# Reshaping a nanobody against a Paenibacillus YrhK domain-containing protein

The surface that this nanobody covers on its target, a YrhK domain-containing protein from Paenibacillus, is mostly helical. It mixes leucines and other hydrophobic residues with acidic and basic side chains. All structures and binding outcomes described here were computed, and none was measured.

Target sequence: MKVYNKHYIKACESFLYMTTDDIIARQLRSENRLLVNEYLVKIGTLVFMGAFFLTSNLVVPSELSFIRWSLSEIIIYIGLLYFASRSSKRCRAFSDAAEIMLQFDTEEARRTYFDEKLRHQL

Starting nanobody: EVQLVESGGGLVQPGGSLRLSCAASGFTYDDDIFSWVRQAPGKGLEWIGRIRYDGDTLYNPSLQSLVTISRDNSKNTLYLQMNSLRAEDTATYYCARREYGYYARRYWGQGTTVTVSS

Predicted structure:
């Protein structure tokens, strides 16, 4: 039996009461956020590399100041990666849930699928 | 322009296995999604599953035990492995590609025909 991601199950549950057009719109928003998250990481990585280069080579007068600045830069970058990862996980779950729910023509079919396959995993 | 060419279809006996290929030509992006869809004679389109660039797969719940989708990013090729084929799996199988994001476009191949018969 396949164990589904909690976000996926919640997304499927939320789609039970939506029209097909609303599900499509939600899918598109989730996919756009995934793209935005990818660019956020790429741009953030370039900014981090530049900041770390400056800290290492041009700006910092002491060893202690270097340690403090470098740790701050690393912490901020790790926070960015964590945020983008968590946001992307949720958005992928919503996109996947929409893809499956759009295979069903009626609200009743979606509810039947959810009740049979997913509800017991809440 | 992106073009998708399916291959590997043909006649297979019930219980047999078959692997279909979809070669993508043209420029592709890391965020593209590839999918397989089939259409039995006289029936509507049935979505089989999709694979993301990182290899993450999602399948139609009714077909999940019978199919496996994979991809080779170096060859820009998508694969569909089908096992334990039955007569109801007789269909034209299409490869599709869509772009991520707000202005997503879909691209379709010409299809490859699979016939499951004794």
């Amino acid at each position: 039996m396949k164990v589904y991601n909690k976000h996926y199950i919640k997304a499927c549950e939320s789609f039970l009461y939506m029209t097909t057009d609303d599900i499509i719109a939600r899918q598109l928003r989730s996919e756009n956020r995934l793209l935005v998250n990818e660019y956020l990481v790429k741009i953030g990585t370039l900014v981090f590399m530049g900041a770390f280069f400056l800290t290492s080579n041009l700006v910092v007068p002491s060893e202690l100041s270097f340690i403090r600045w470098s740790l701050s830069e690393i912490i901020i970058y790790i926070g960015l990666l964590y945020f983008a990862s968590r946001s992307s996980k949720r958005c992928r779950a919503f996109s996947d849930a929409a893809e499956i729910m759009l295979q069903f023509d009626t609200e009743e079919a979606r509810r039947t699928y959810f009740d049979e396959k997913l509800r017991h995993q809440l | 322009e992106v073009q998708l060419v399916e291959s590997g279809g043909g006649l297979v006996q019930p219980g047999g296995s078959l692997r279909l290929s979809c070669a993508a030509s043209g420029f592709t992006y890391d965020d593209d999604i590839f999918s397989w869809v089939r259409q039995a004679p006289g029936k509507g389109l049935e979505w089989i599953g999709r694979i993301r660039y990182d290899g993450d797969t999602l399948y139609n719940p009714s077909l999940q035990s019978l199919v496996t989708i994979s991809r080779d990013n170096s060859k820009n090729t998508l694969y569909l492995q089908m096992n334990s084929l039955r007569a109801e799996d007789t269909a034209t199988y299409y490869c599709a590609r869509r772009e991520y994001g707000y202005y997503a476009r879909r691209y379709w191949g010409q299809g490859t025909t699979v016939t499951v018969s004794s």

Residues are numbered sequentially along each chain, without an antibody numbering scheme. Each mutant was made from, and compared with, the current lead. Initially this was the starting nanobody, which could not be placed reliably on the target.

## 1. D30->S/L58->I

With D30->S in CDR1 and L58->I in CDR2, computed binding went down. Neither parent nor mutant had a dependable position on the target, so contacts could not explain the decline.

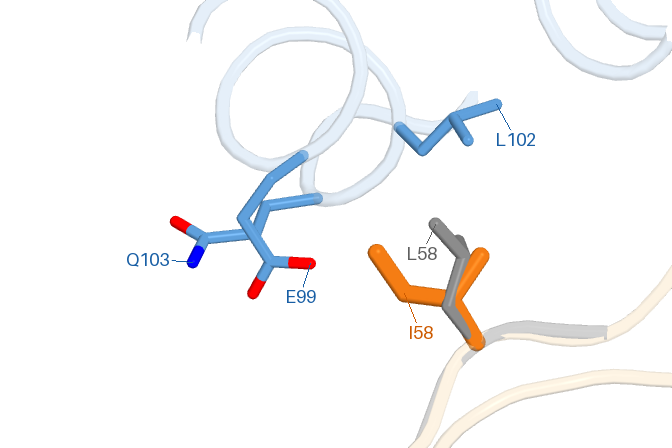
L58->I near target E99, L102 and Q103, with the old binder laid onto the new pose (old side chain gray, new one orange, target residues blue). In every panel, a dashed line is a polar contact in that particular model; a bond that most other predictions lack is treated as absent in the text.

## 2. R52->W/L58->I

The CDR2 pair R52->W/L58->I was predicted to be harmful. It traded a positive charge for an aromatic ring and moved an aliphatic branch, but the binding mode remained uncertain and neither mutation could be singled out.

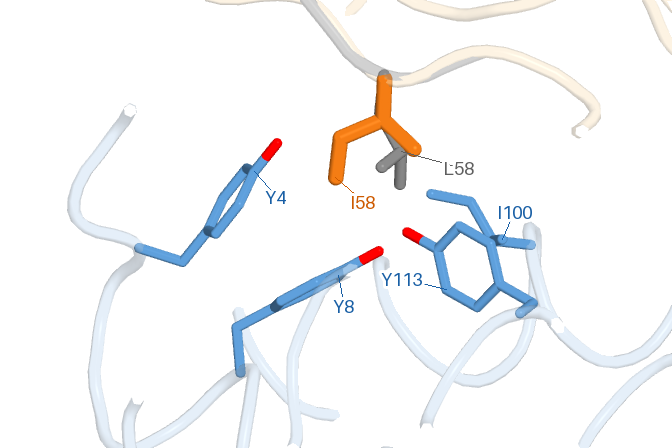
L58->I near target Y4, Y8, I100 and Y113, with the old binder superimposed on the new pose.

## 3. G101->S

The G101->S mutant, altered in CDR3, was expected to be a weaker binder. Serine allows fewer backbone shapes than glycine, although there was no trustworthy complex to show whether that mattered.

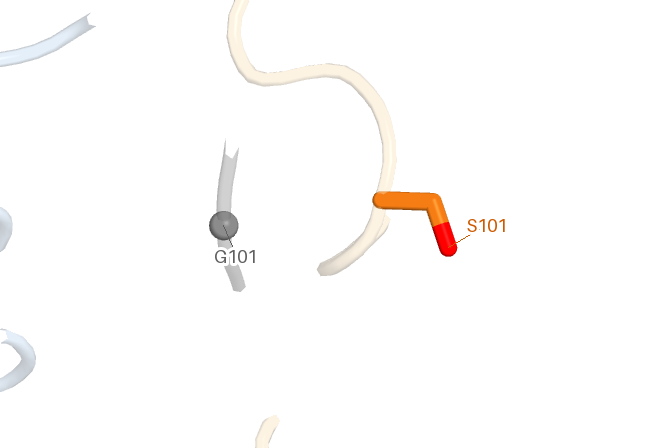
G101->S, with the old binder laid onto the new pose and no target residue close enough to draw.

## 4. R52->S/D54->E

The modelled interaction got weaker with R52->S/D54->E, which removed a positive charge from CDR2 and lengthened an acidic side chain. Placement was again too uncertain to suggest a cause, and the starting nanobody stayed the current lead.

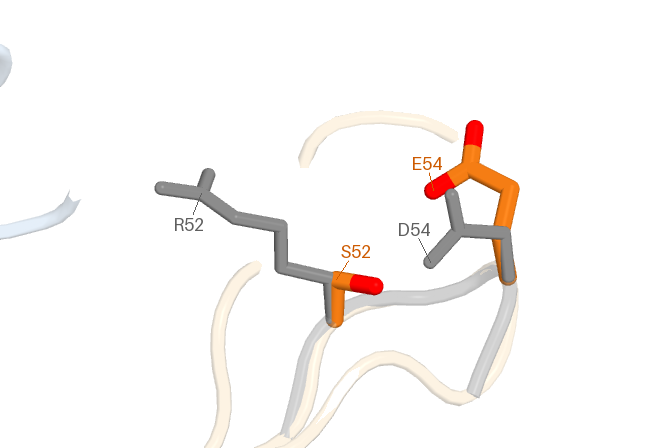
R52->S/D54->E, with the old binder superimposed on the new pose and no target residue nearby.

## 5. Y29->F/D31->S

Y29->F/D31->S in CDR1 was predicted to be advantageous and became the current lead. The nanobody now took up a well-defined position, in which its S31 grazed target E38 and its F29 made no lasting contact. Removing a negative charge near E38 may have relieved repulsion, though the two mutations were not tested separately.

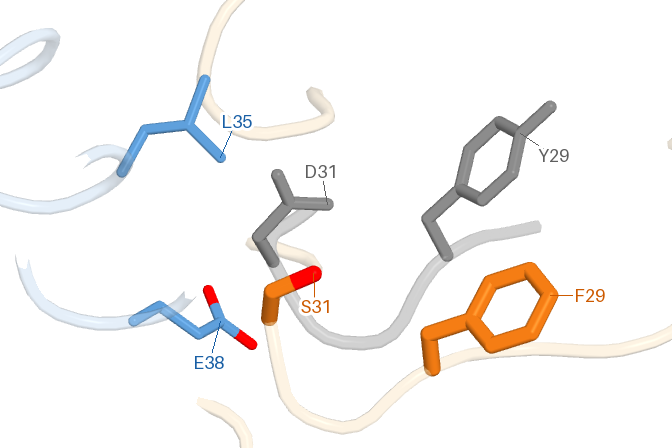
Y29->F/D31->S with target L35 and E38.

## 6. R52->W

Computed binding fell sharply with R52->W alone, and the mutation was dropped. Binder R52 had formed a salt bridge with target D96 while lying against the similarly charged target R92. With tryptophan there, the complex was no longer well defined, suggesting that this version of the nanobody relied on the salt bridge.

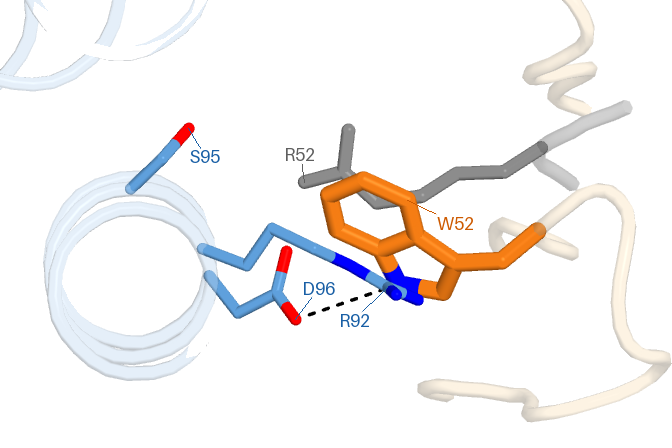
R52->W beside target R92, S95 and D96.

## 7. L58->Q/Y100->G

L58->Q/Y100->G was predicted to be very damaging. Binder L58 had rested against target D96, E99 and I100, and binder Y100 against target L34, whereas the mutant could not be positioned with confidence. Making one side chain polar and deleting the other probably sacrificed hydrophobic packing in CDR2, CDR3 or both.

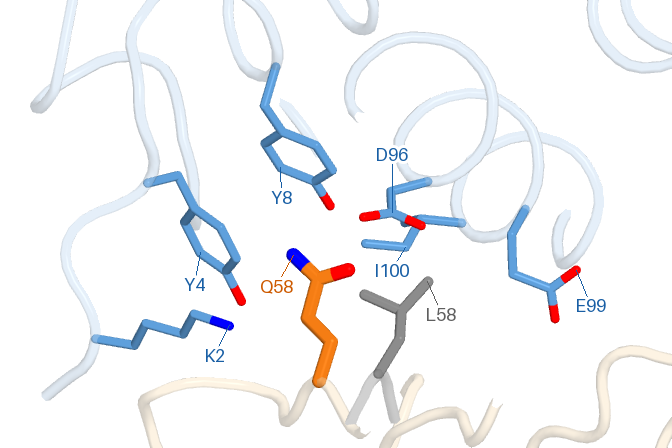
L58->Q with target K2, Y4, Y8, D96, E99 and I100.

## 8. D30->L/Y100->L

The D30->L/Y100->L mutant was expected to be a stronger binder and took over as the current lead. Binder D30 had sat near the like charge of target E38, while L30 only brushed E38 and K42. At binder position 100, packing moved from target L34 to E31 and L35. Less repulsion, a closer CDR3 fit or both could account for the gain.

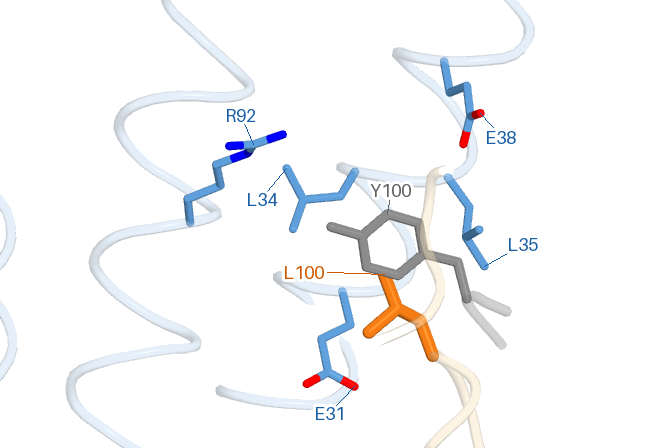
Y100->L among target E31, L34, L35, E38 and R92.

## 9. R52->W

R52->W was predicted to be helpful in this background and was carried forward. The arginine's salt bridge to target D96 was lost, along with its like-charge pairing with target R92. Tryptophan lay against target L34, R92, S95 and D96 and hydrogen-bonded to D96. Binder R50 also gained hydrogen bonds to target S95 and packing against target E99.

The same mutation had been strongly unfavorable in mutant 6. Only binder L30 and L100 distinguished the two cases, so they may have steadied the complex enough for the ring to be useful.

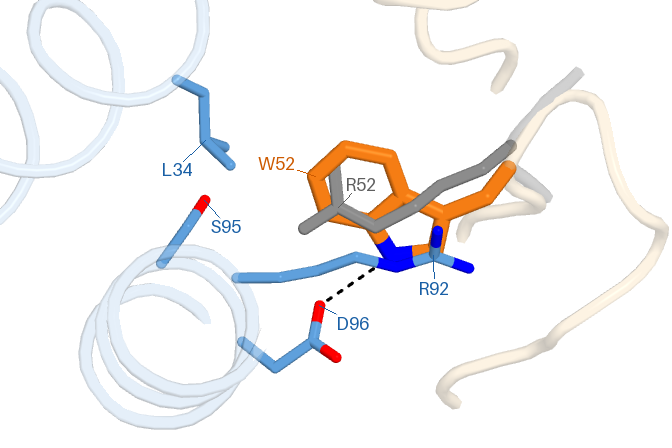
R52->W with target L34, R92, S95 and D96.

## 10. L30->Q/G101->P

L30->Q/G101->P was predicted to be tolerated, with essentially no change, and the current lead was retained. The backbone of binder Q30 hydrogen-bonded to target E38, and P101 replaced glycine's faint contacts with packing against target E31. Among other gains, binder R50 formed a salt bridge with E31. However, binder L100 lost target E31, and Y102 lost target L28 and R29, so the changes apparently cancelled out.

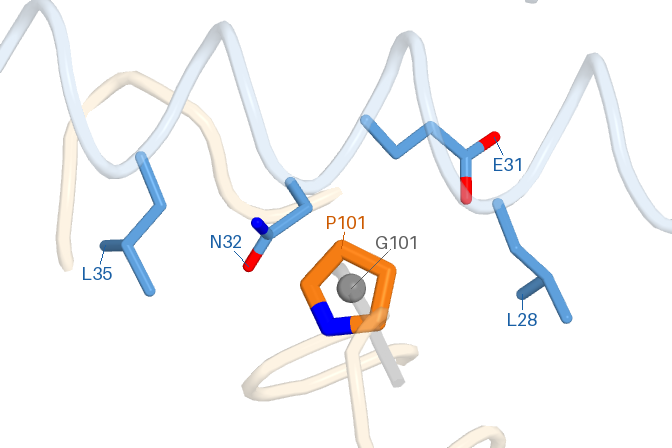
G101->P near target L28, E31, N32 and L35.

## 11. W52->R/G101->S

With W52->R/G101->S, the modelled interaction got much weaker. Binder R52 formed salt bridges with target E31 and D96, but it sat beside the positive R92 and lacked the ring's broad packing. Binder R50 lost its bonds to target S95 and E99, and S101 only skimmed target L28. The new salt bridges evidently did not compensate, though the serine may have shared the blame.

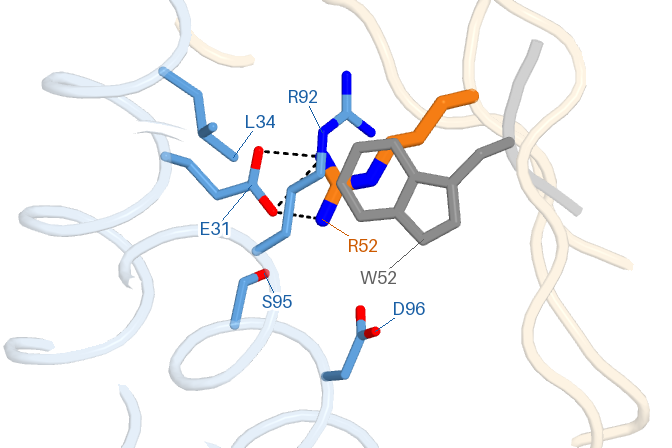
W52->R with target E31, L34, R92, S95 and D96.

## 12. Y53->S/E99->G

Computed binding went up with Y53->S/E99->G, making this mutant the current lead. Neither binder position touched the target consistently, before or after. Elsewhere, binder L30 gained packing against target Y39, and the backbones of G101 and Y102 gained hydrogen bonds to target E31 and N32, respectively, although Y102 lost target R29. The benefit was presumably indirect, perhaps because glycine let CDR3 settle differently.

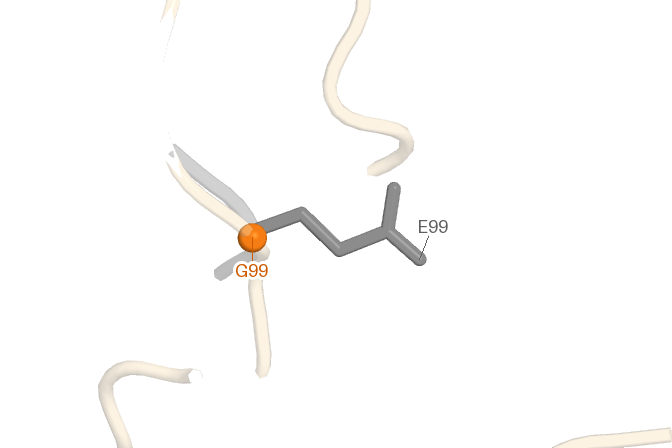
Binder E99->G, with no target residue close enough to draw.

## 13. L30->D/L100->Y

The double reversion L30->D/L100->Y was predicted to be very harmful. Binder L30 had leaned on target L35 and Y39, and L100 on target E31, L34 and L35. Aspartate kept no stable contact, and tyrosine only grazed E31 and L34. The nanobody shifted, and its R50, W52 and G101 lost contacts too. As in mutant 8, the leucine pair seemed better suited to this partly hydrophobic, partly acidic surface.

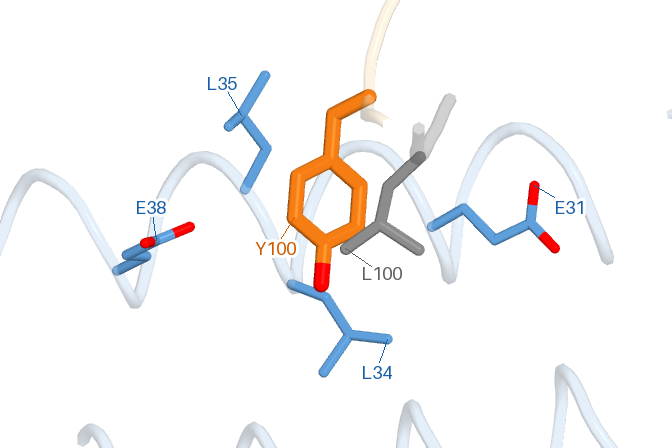
L100->Y near target E31, L34, L35 and E38.

## 14. R50->K/W52->E

The R50->K/W52->E mutant was expected to be a far weaker binder. Binder R50 had hydrogen-bonded to target S95 and formed salt bridges with D96 and E99, next to the patch covered by W52. The mutant had no reliable placement. Lysine cannot reproduce all of arginine's hydrogen bonds, and glutamate may have been repelled by target D96.

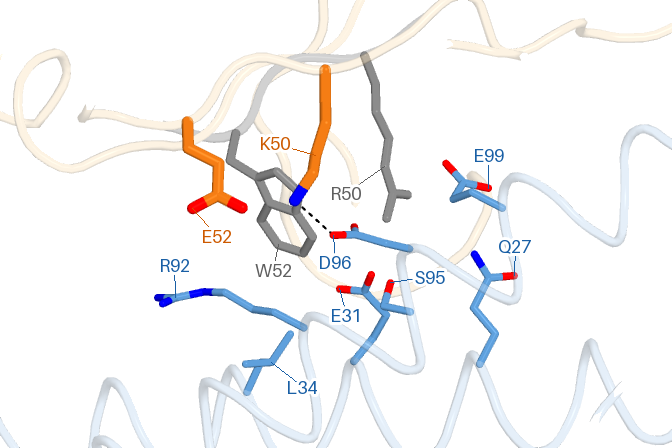
R50->K/W52->E with target residues including R92, S95, D96 and E99.

## 15. R50->N/W52->D

Computed binding dropped steeply with R50->N/W52->D. Again, no well-defined interface replaced the contacts of binder R50 and W52. The shorter side chains probably lacked the necessary reach, and the pair turned from positive to negative opposite the target's acidic D96 and E99.

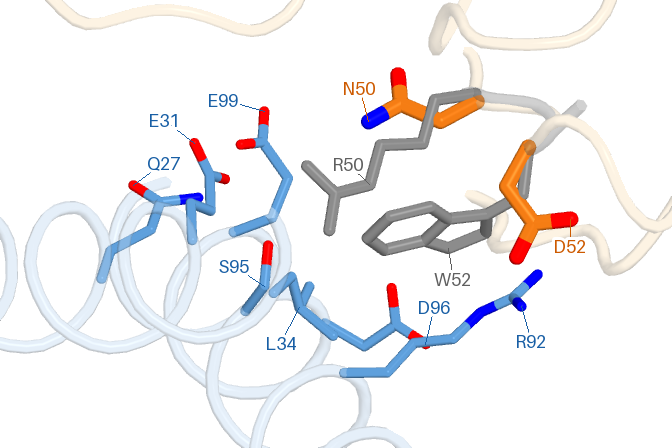
R50->N/W52->D laid onto the earlier design's pose, near target residues including R92, S95, D96 and E99.

## 16. D54->Q/Y102->Q

D54->Q/Y102->Q was predicted to be severely damaging. The salt bridge from binder D54 to target R92 dwindled to a light touch. Binder Y102 had lain against target L28 and N32, with a backbone hydrogen bond to N32, whereas Q102 scarcely reached L28. Either loss could have mattered, and new contacts from binder R50 to target E31 and S95 did not offset them.

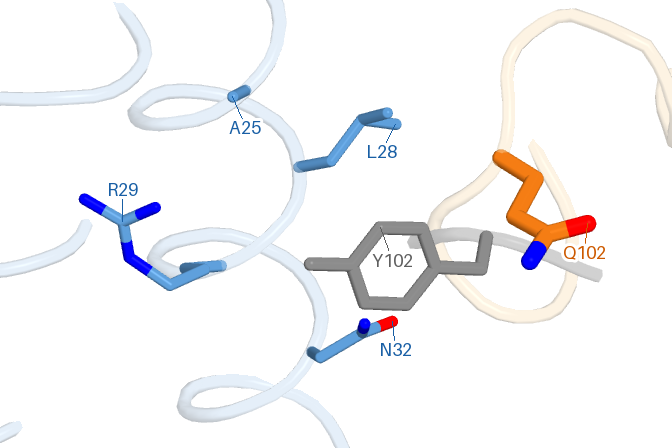
Y102->Q near target A25, L28, R29 and N32.

## 17. S31->K/G101->H

The modelled interaction became far weaker with S31->K/G101->H. Binder S31 had hydrogen-bonded to target E38; K31 lay against it and bonded through its backbone, but formed no salt bridge. Binder H101 lost glycine's backbone bond to target E31, while L100 lost target L34 and Y102 its bond to target N32. Histidine may have been too bulky for the loop's close approach, although its effect was not isolated.

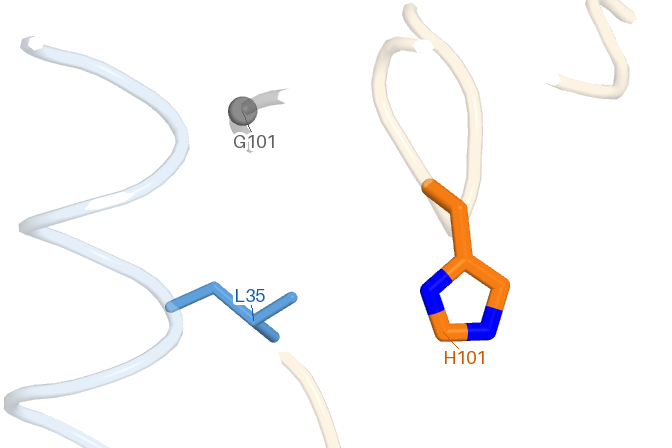
G101->H near target L35, with the old binder laid onto the new pose.

## The final design and what this target wants

Mutant 12 was the best design overall and was expected to be a far stronger binder than the starting nanobody. It carried Y29->F/D30->L/D31->S/R52->W/Y53->S/E99->G/Y100->L and had a confidently predicted interface.

Final nanobody: EVQLVESGGGLVQPGGSLRLSCAASGFTFLSDIFSWVRQAPGKGLEWIGRIWSDGDTLYNPSLQSLVTISRDNSKNTLYLQMNSLRAEDTATYYCARRGLGYYARRYWGQGTTVTVSS

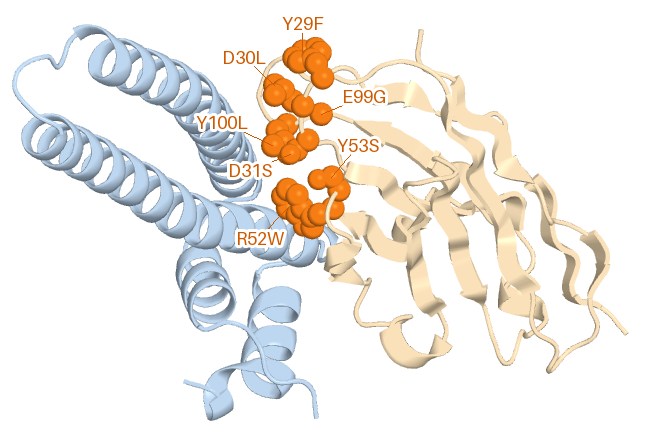
The whole final complex, with the target pale blue, the binder pale orange and side chains that differ from the start as orange spheres.

In CDR2, the predictions favored arginine at binder position 50 to engage target S95, D96 and E99. They favored tryptophan at 52 to span target L34 and R92, but only once binder L30 and L100 were present. Binder D54 and D56 supplied negative charge for target R92. Hydrophobic L58 and the framework residues W47 and P61 covered the area around target I100, though these framework positions and D56 were never varied.

In CDR1 and CDR3, the predictions favored leucines at 30 and 100 around target L35, and a small, neutral serine at 31 beside target E38. Binder R98 formed a salt bridge with target E31, G101 offered it a backbone hydrogen bond, and aromatic Y102 covered target L28 and N32. Proline at 101 was tolerated in one pairing.

The computed results argued against acidic residues facing target E38 or at binder position 52, histidine at 101, and glutamine in place of D54, L58 or Y102. Most of this evidence came from paired mutations, so it applies more firmly to combinations than to single residues.